How does a small helical protein grip a surface where greasy side chains lie among polar groups and exposed backbone? It has to cover the nonpolar parts while leaving the polar ones with hydrogen-bond partners. That is the problem posed by this site on 2-phosphoglycerate kinase from Ktedonobacterales.

Target sequence: MSTSQRRQGPQQRWRVLLLGGSSGTGKSSIARQLAARLEISWLQVDDLRLALQNSRVSFPEKAHTDALYFFTRPGIWHGSPEALSQALIAVGETLRPALEIVIANHIDIDAPVILEGDGILPSLLENPLMHQHKNSGRLQAVFLQEPDKKLLSSNIAQRGRGTAGMSEEELRTEAGAKWLYGQWLAHEARRRGLPVLEPQPWETLGARILGTC

Starting minibinder, 92 residues: SSLEDVEKLLEQLKKAKTRKEAIALLLKIIRAMNDIVQEDADDLDDDDDEEDKKITLYAVAGLAMLLNGSPAGKRDGERYLEAFLRRLRRRS

Structure prediction before any mutation:
Amino acid sequence: MSTSQRRQGPQQRWRVLLLGGSSGTGKSSIARQLAARLEISWLQVDDLRLALQNSRVSFPEKAHTDALYFFTRPGIWHGSPEALSQALIAVGETLRPALEIVIANHIDIDAPVILEGDGILPSLLENPLMHQHKNSGRLQAVFLQEPDKKLLSSNIAQRGRGTAGMSEEELRTEAGAKWLYGQWLAHEARRRGLPVLEPQPWETLGARILGTC
Amino acid sequence: SSLEDVEKLLEQLKKAKTRKEAIALLLKIIRAMNDIVQEDADDLDDDDDEEDKKITLYAVAGLAMLLNGSPAGKRDGERYLEAFLRRLRRRS
Repeated sequence: MSTSQRRQGPQQRWRVLLLGGSSGTGKSSIARQLAARLEISWLQVDDLRLALQNSRVSFPEKAHTDALYFFTRPGIWHGSPEALSQALIAVGETLRPALEIVIANHIDIDAPVILEGDGILPSLLENPLMHQHKNSGRLQAVFLQEPDKKLLSSNIAQRGRGTAGMSEEELRTEAGAKWLYGQWLAHEARRRGLPVLEPQPWETLGARILGTC
Repeated sequence: SSLEDVEKLLEQLKKAKTRKEAIALLLKIIRAMNDIVQEDADDLDDDDDEEDKKITLYAVAGLAMLLNGSPAGKRDGERYLEAFLRRLRRRS
């Protein structure tokens, strides 16, 4: 029996697939399904953020440290949706160095990964090394945009995680902020020529994502 | 915190039996490294600043992969810890 059959090399050209978009777009579900189908790793950016927060990491720039911990404060979902949307962008900016390490490492060691999360900003691709990897096809980025605001709000509310004890107004503020953020992400992705896909129809989403790679 | 403390925690991490236990130990390691890096940042010249700022992020990435919980995540988490150890060893 040939030992060459124990592990197949990856079938796709890319080594890192970035899957962006706001909460409520189905990113985690489709990333998990694709990773299982392709037999590769996937990493939630939320887990990376939680690892940073629980590690009590701080950055030399105070603004970056403040952004990292902003959403750990109690009662945060009482502010304006516009201001909270800007805070979500700031979190994505703070996560950039950690995301760059993950991307570079997986490419360097030839270990494919799907990296998914709302903290992935389209501007990440402007970094010269990331741009090189995108041009070579080793790094791919796809963003999900839910065009139905009510459906997005419903999906966010149904997660269960992080919604315990929230009032109706807090849930509405969270959904509004994440709606604005998701529209902003899609706009910035399109402006940079990055694919933006609607989650529905769900049955074709995986194929549509891979088709953009 | 000291590099000896980190080495002790790393030996415990190698022996961890559960994902929860591994996460707790890795968190202690990262926090100890934050203390060491902060102390050294007060004394470091500019030539090593960029690499020192990134050392902890390798361990954080490893922690994030363990939080994922998948078998592939465990394997990739170990690779991040190896990268962390290589850079830590070079630093000293």

All structures and binding changes here are computed predictions, not laboratory observations. Each variant is compared with the reference, the best design so far, and substitutions always refer to the binder.

Q: What does I30G do in helix 2?

A: Predicted affinity decreases. I30 rests against target S55, and glycine removes that side chain while tending to loosen helices. Either effect could matter, but the variant cannot be placed reliably on the target.

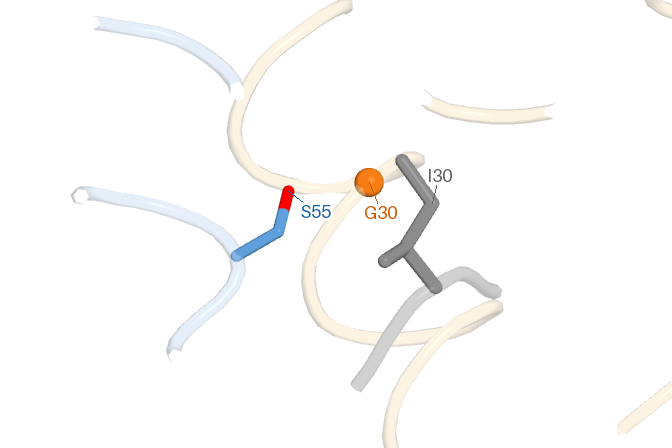
I30G near target S55, with the old side chain gray, the new residue orange and the target blue. Each close-up shows one of several predicted models, with close polar atoms joined by dashes; the text follows the consensus of the predictions, so the two can differ.

Q: How does D76P fare in helix 4?

A: It ranks worse, and its binding position is uncertain. D76 hydrogen-bonds to target S41 and touches target H106. Proline cannot supply that side-chain bond and probably strains the helix too.

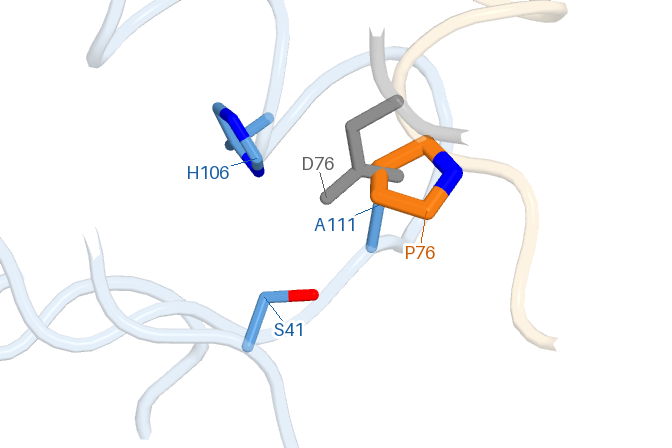
D76P with target S41, H106 and A111.

Q: What about L27N+N68V, in helices 2 and 3?

A: Predicted affinity is lower, with no trustworthy structure. L27 contacts target N54, while N68 hydrogen-bonds to the backbone of target W42. The pair swaps nonpolar for polar at one site and the reverse at the other, so either could be responsible.

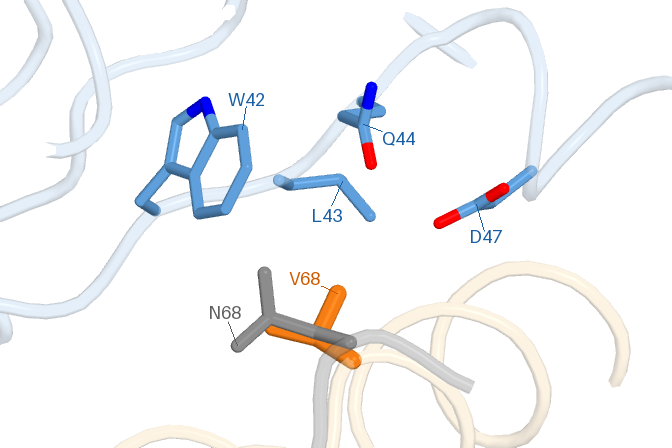
N68V with target W42, L43, Q44 and D47.

Q: What follows from K53I in helix 3?

A: Predicted affinity increases, and this becomes the reference. Lysine only grazes target P60, whereas isoleucine settles against both F59 and P60. These nonpolar rings in a target loop plausibly prefer a hydrocarbon neighbor to a charged one.

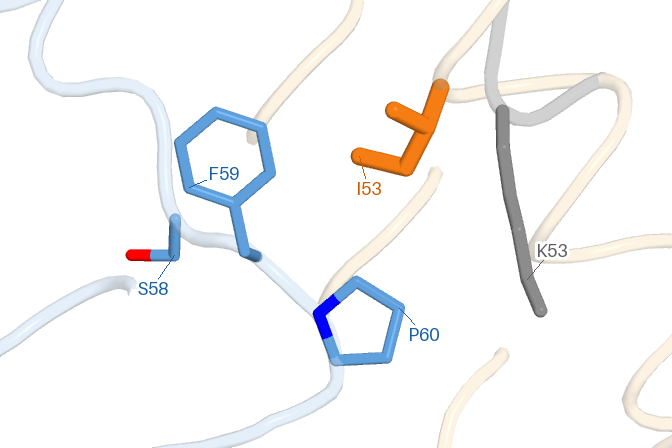
K53I beside target S58, F59 and P60.

Q: How does R31L+Y80V, in helices 2 and 4, compare?

A: It ranks far worse and yields no dependable complex. R31 hydrogen-bonds to the backbone of target N54, while Y80 lies against target V102, N105 and H106 and bonds to the histidine. Neither new side chain can hydrogen-bond, which may explain their joint cost.

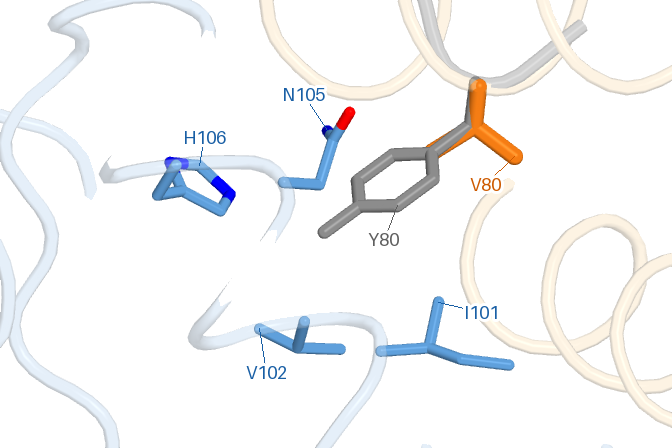
Y80V laid onto the earlier design's pose, with target I101, V102, N105 and H106.

Q: What happens with A61I in helix 3?

A: Predicted affinity is higher, so I61 is kept. Alanine scarcely reaches target L48 and V102. Isoleucine meets target A98, I101 and V102, apparently filling spare room against a hydrophobic helix face.

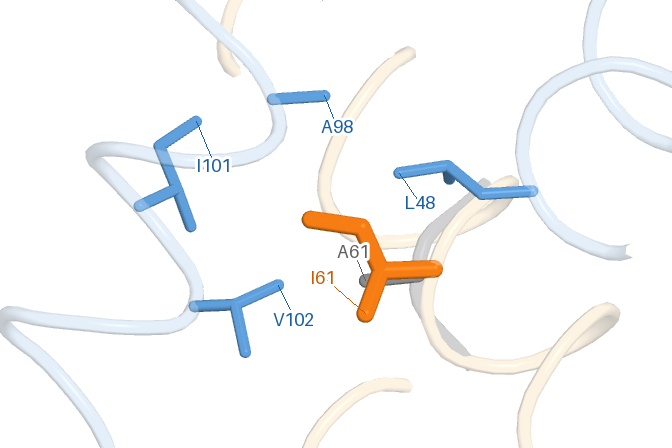
A61I among target L48, A98, I101 and V102.

Q: Does S70N, in the loop after helix 3, change anything?

A: It ranks about the same, and the reference keeps serine. S70 has no lasting contact, whereas asparagine hydrogen-bonds to the backbone of target I40, which binder A72 now touches too. These added contacts bring no clear advantage here.

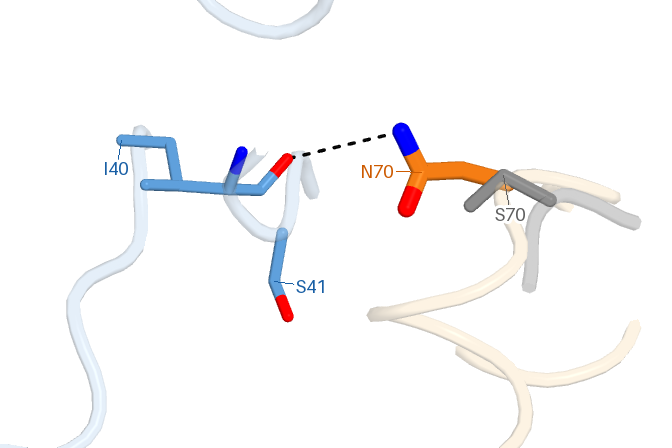
S70N with target I40 and S41.

Q: What does D49L+L67R do in helix 3?

A: The pair ranks better, and both are carried forward. Leucine lies against target P60, which aspartate only brushed. R67 skims target N54, replacing a leucine that by now has no stable contact, and binder A64 loses touch with target D47. Covering the proline may be the benefit, but neither substitution is tested alone.

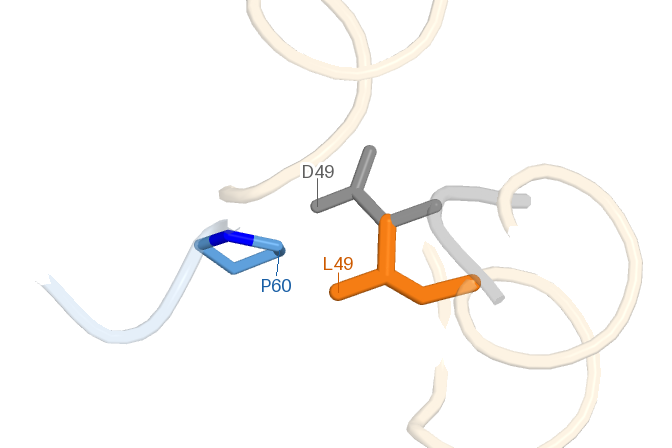
D49L beside target P60.

Q: And L57A+Y80I, in helices 3 and 4?

A: Predicted affinity decreases sharply, leaving the binding arrangement unresolved. Alanine is probably too short to replace L57 against target P97, A98 and I101. Isoleucine cannot reproduce the hydrogen bonds that Y80 now makes to target N105 and H106. Their separate costs are unknown.

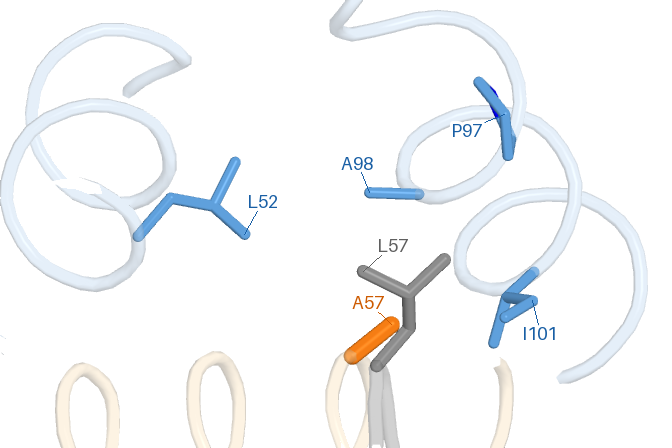
L57A laid onto the earlier design's pose, with target L52, P97, A98 and I101.

Q: Where does I61V+L63F, within helix 3, rank?

A: It ranks far worse. V61 touches target L43 instead of A98, I101 and V102, and F63 loses leucine's contact with target A51. Binder N34 and Q38 also lose hydrogen bonds to target R56 and S58, despite some new packing elsewhere. Shrinking one side chain while enlarging another may shift how the binder sits.

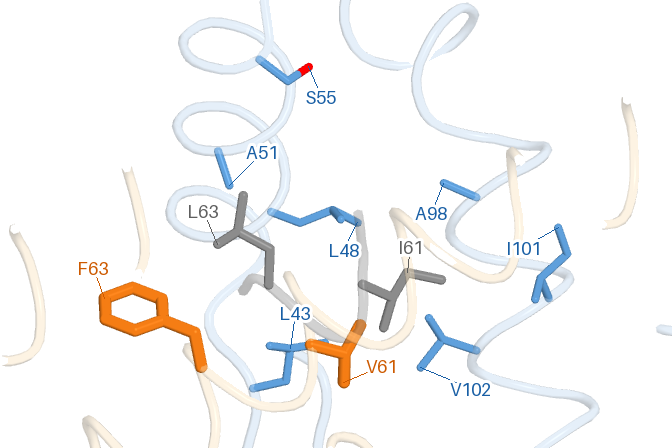
I61V+L63F with target L43, A51, A98, I101 and V102 among the residues drawn.

Q: What is the effect of Y80L alone?

A: Predicted affinity is lower. Leucine still touches target N105 but loses contact with target H106 and the hydrogen bonds to both. Although bonds from binder N34 and Q38 also rearrange, this suggests that tyrosine's reach and hydroxyl suit the polar patch.

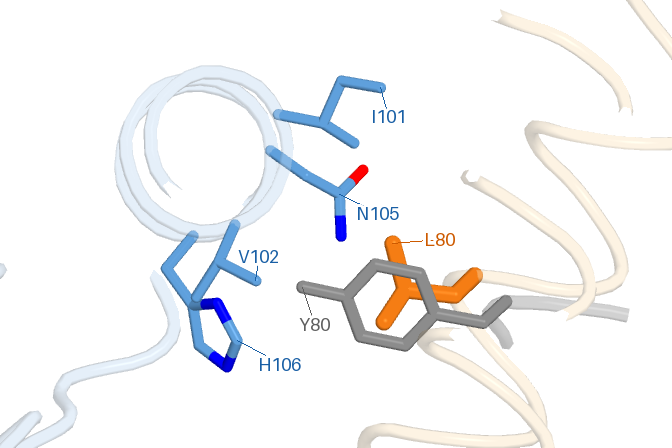
Y80L with target I101, V102, N105 and H106.

Q: How does its neighbor R79V fare?

A: Predicted affinity is essentially unchanged, and R79 stays. Arginine leans on target I109, while valine only skims target N105 and I109. Neither the charge nor the longer reach seems important here.

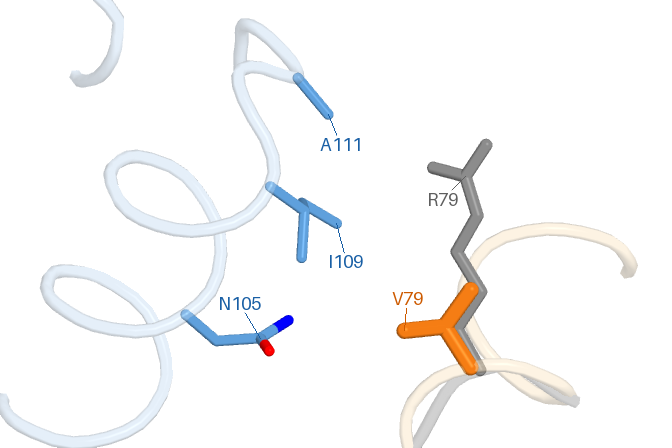
R79V with target N105, I109 and A111.

Q: What comes of R31V+I61K, in helices 2 and 3?

A: Predicted affinity is much lower, and no reliable placement emerges. Valine cannot keep arginine's bond to the backbone of target N54, and lysine would bring charge against nonpolar target A98, I101 and V102. Both are plausible costs, even though repulsion between R31 and target R56 would be relieved.

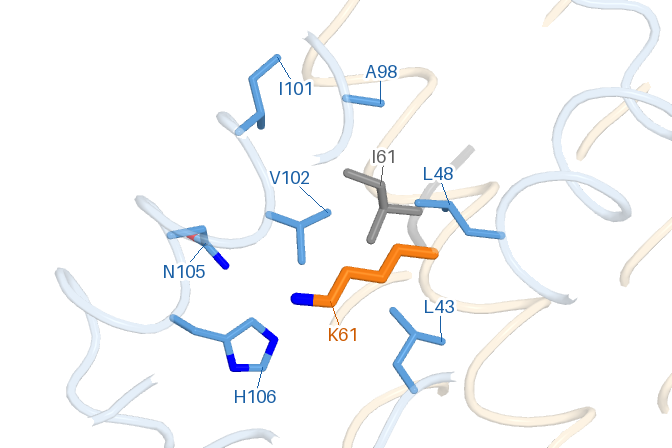
I61K with nearby target residues, including L48, A98, I101 and V102.

Q: What does S70N do on the current reference?

A: This time it ranks better and is retained. Asparagine again bonds to the backbone of target I40, where serine had no steady partner. Binder N68 gains contact with target D47, and binder A64 loses target L48. The reference has acquired D49L+L67R since the earlier attempt, so context may matter, though the contacts do not show why.

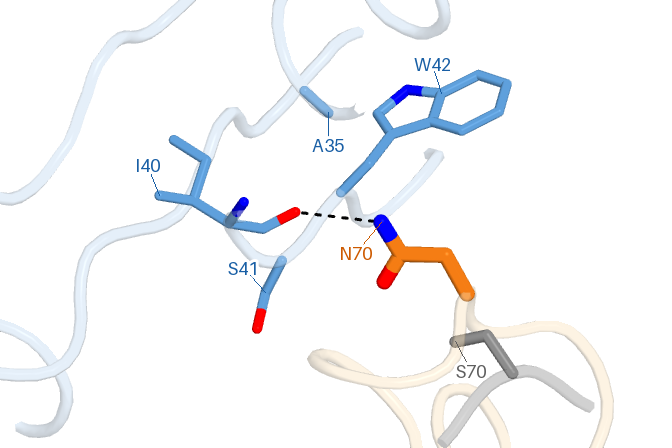
S70N with target A35, I40, S41 and W42, the old binder laid onto the new pose.

Q: What about T56I in helix 3?

A: Predicted affinity increases, making this the reference. Both side chains only graze target V57, while binder I61 renews its contact with target A98. The contacts explain little, but isoleucine is more hydrophobic and generally suits a helix better than threonine.

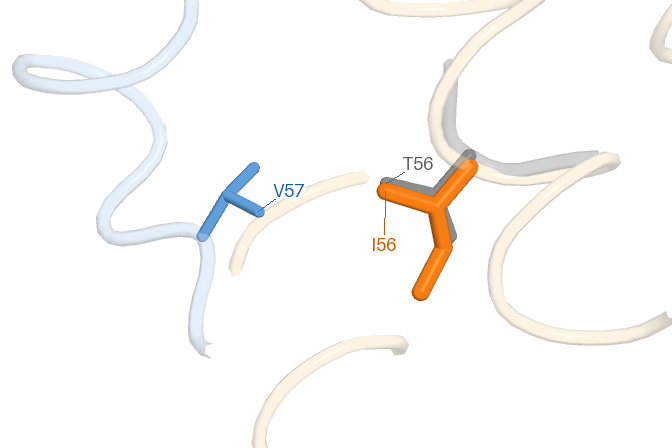
T56I beside target V57.

Q: How does Y58M, in the same helix, compare?

A: It ranks about level, so Y58 remains. Methionine touches target I101 more lightly than tyrosine does, and binder I61 picks up target L48. The aromatic ring appears dispensable here.

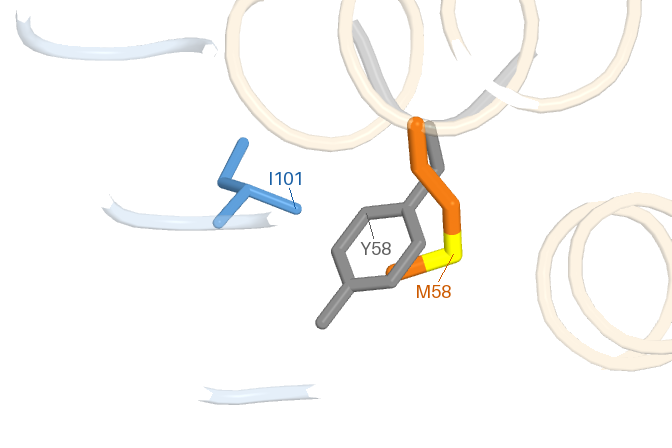
Y58M beside target I101.

The best design overall carries D49L+K53I+T56I+A61I+L67R+S70N. It ranks far better than the start, and its interface is predicted with confidence.

Final sequence: SSLEDVEKLLEQLKKAKTRKEAIALLLKIIRAMNDIVQEDADDLDDDDLEEDIKIILYAVIGLAMLRNGNPAGKRDGERYLEAFLRRLRRRS

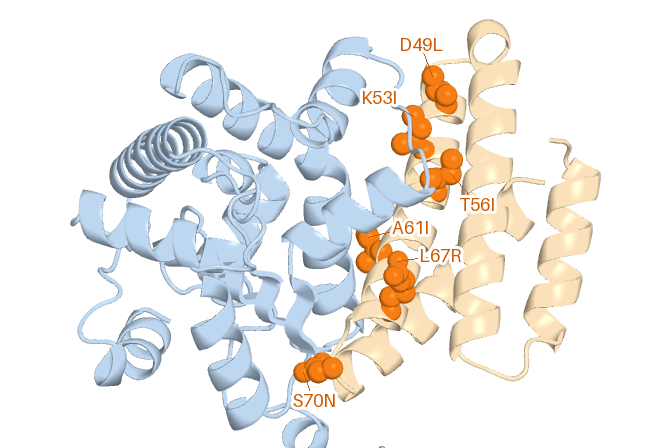
The final complex, with the target pale blue, the binder pale orange and side chains that differ from the start as orange spheres.

The predictions favor a hydrophobic face along binder helix 3. L57 and I61 cover the target helix around A98 and I101, V60 meets target A51 and L52, and L49 and I53 extend the face to the target loop at F59 and P60. Isoleucine is also preferred to threonine at binder position 56.

Around that face, they favor hydrogen-bonding side chains: binder R31, N34 and N70 for the target backbone at N54, S55 and I40, binder D76 for target S41, and binder Y80 for target N105 and H106. Binder positions 58 and 79 look more tolerant.

In the binder, the predictions argue against glycine at 30, proline at 76 and an aliphatic replacement for Y80. On the weaker evidence of paired substitutions, they also discourage making R31 nonpolar, shrinking L57 or I61, putting charge at 61, or enlarging L63.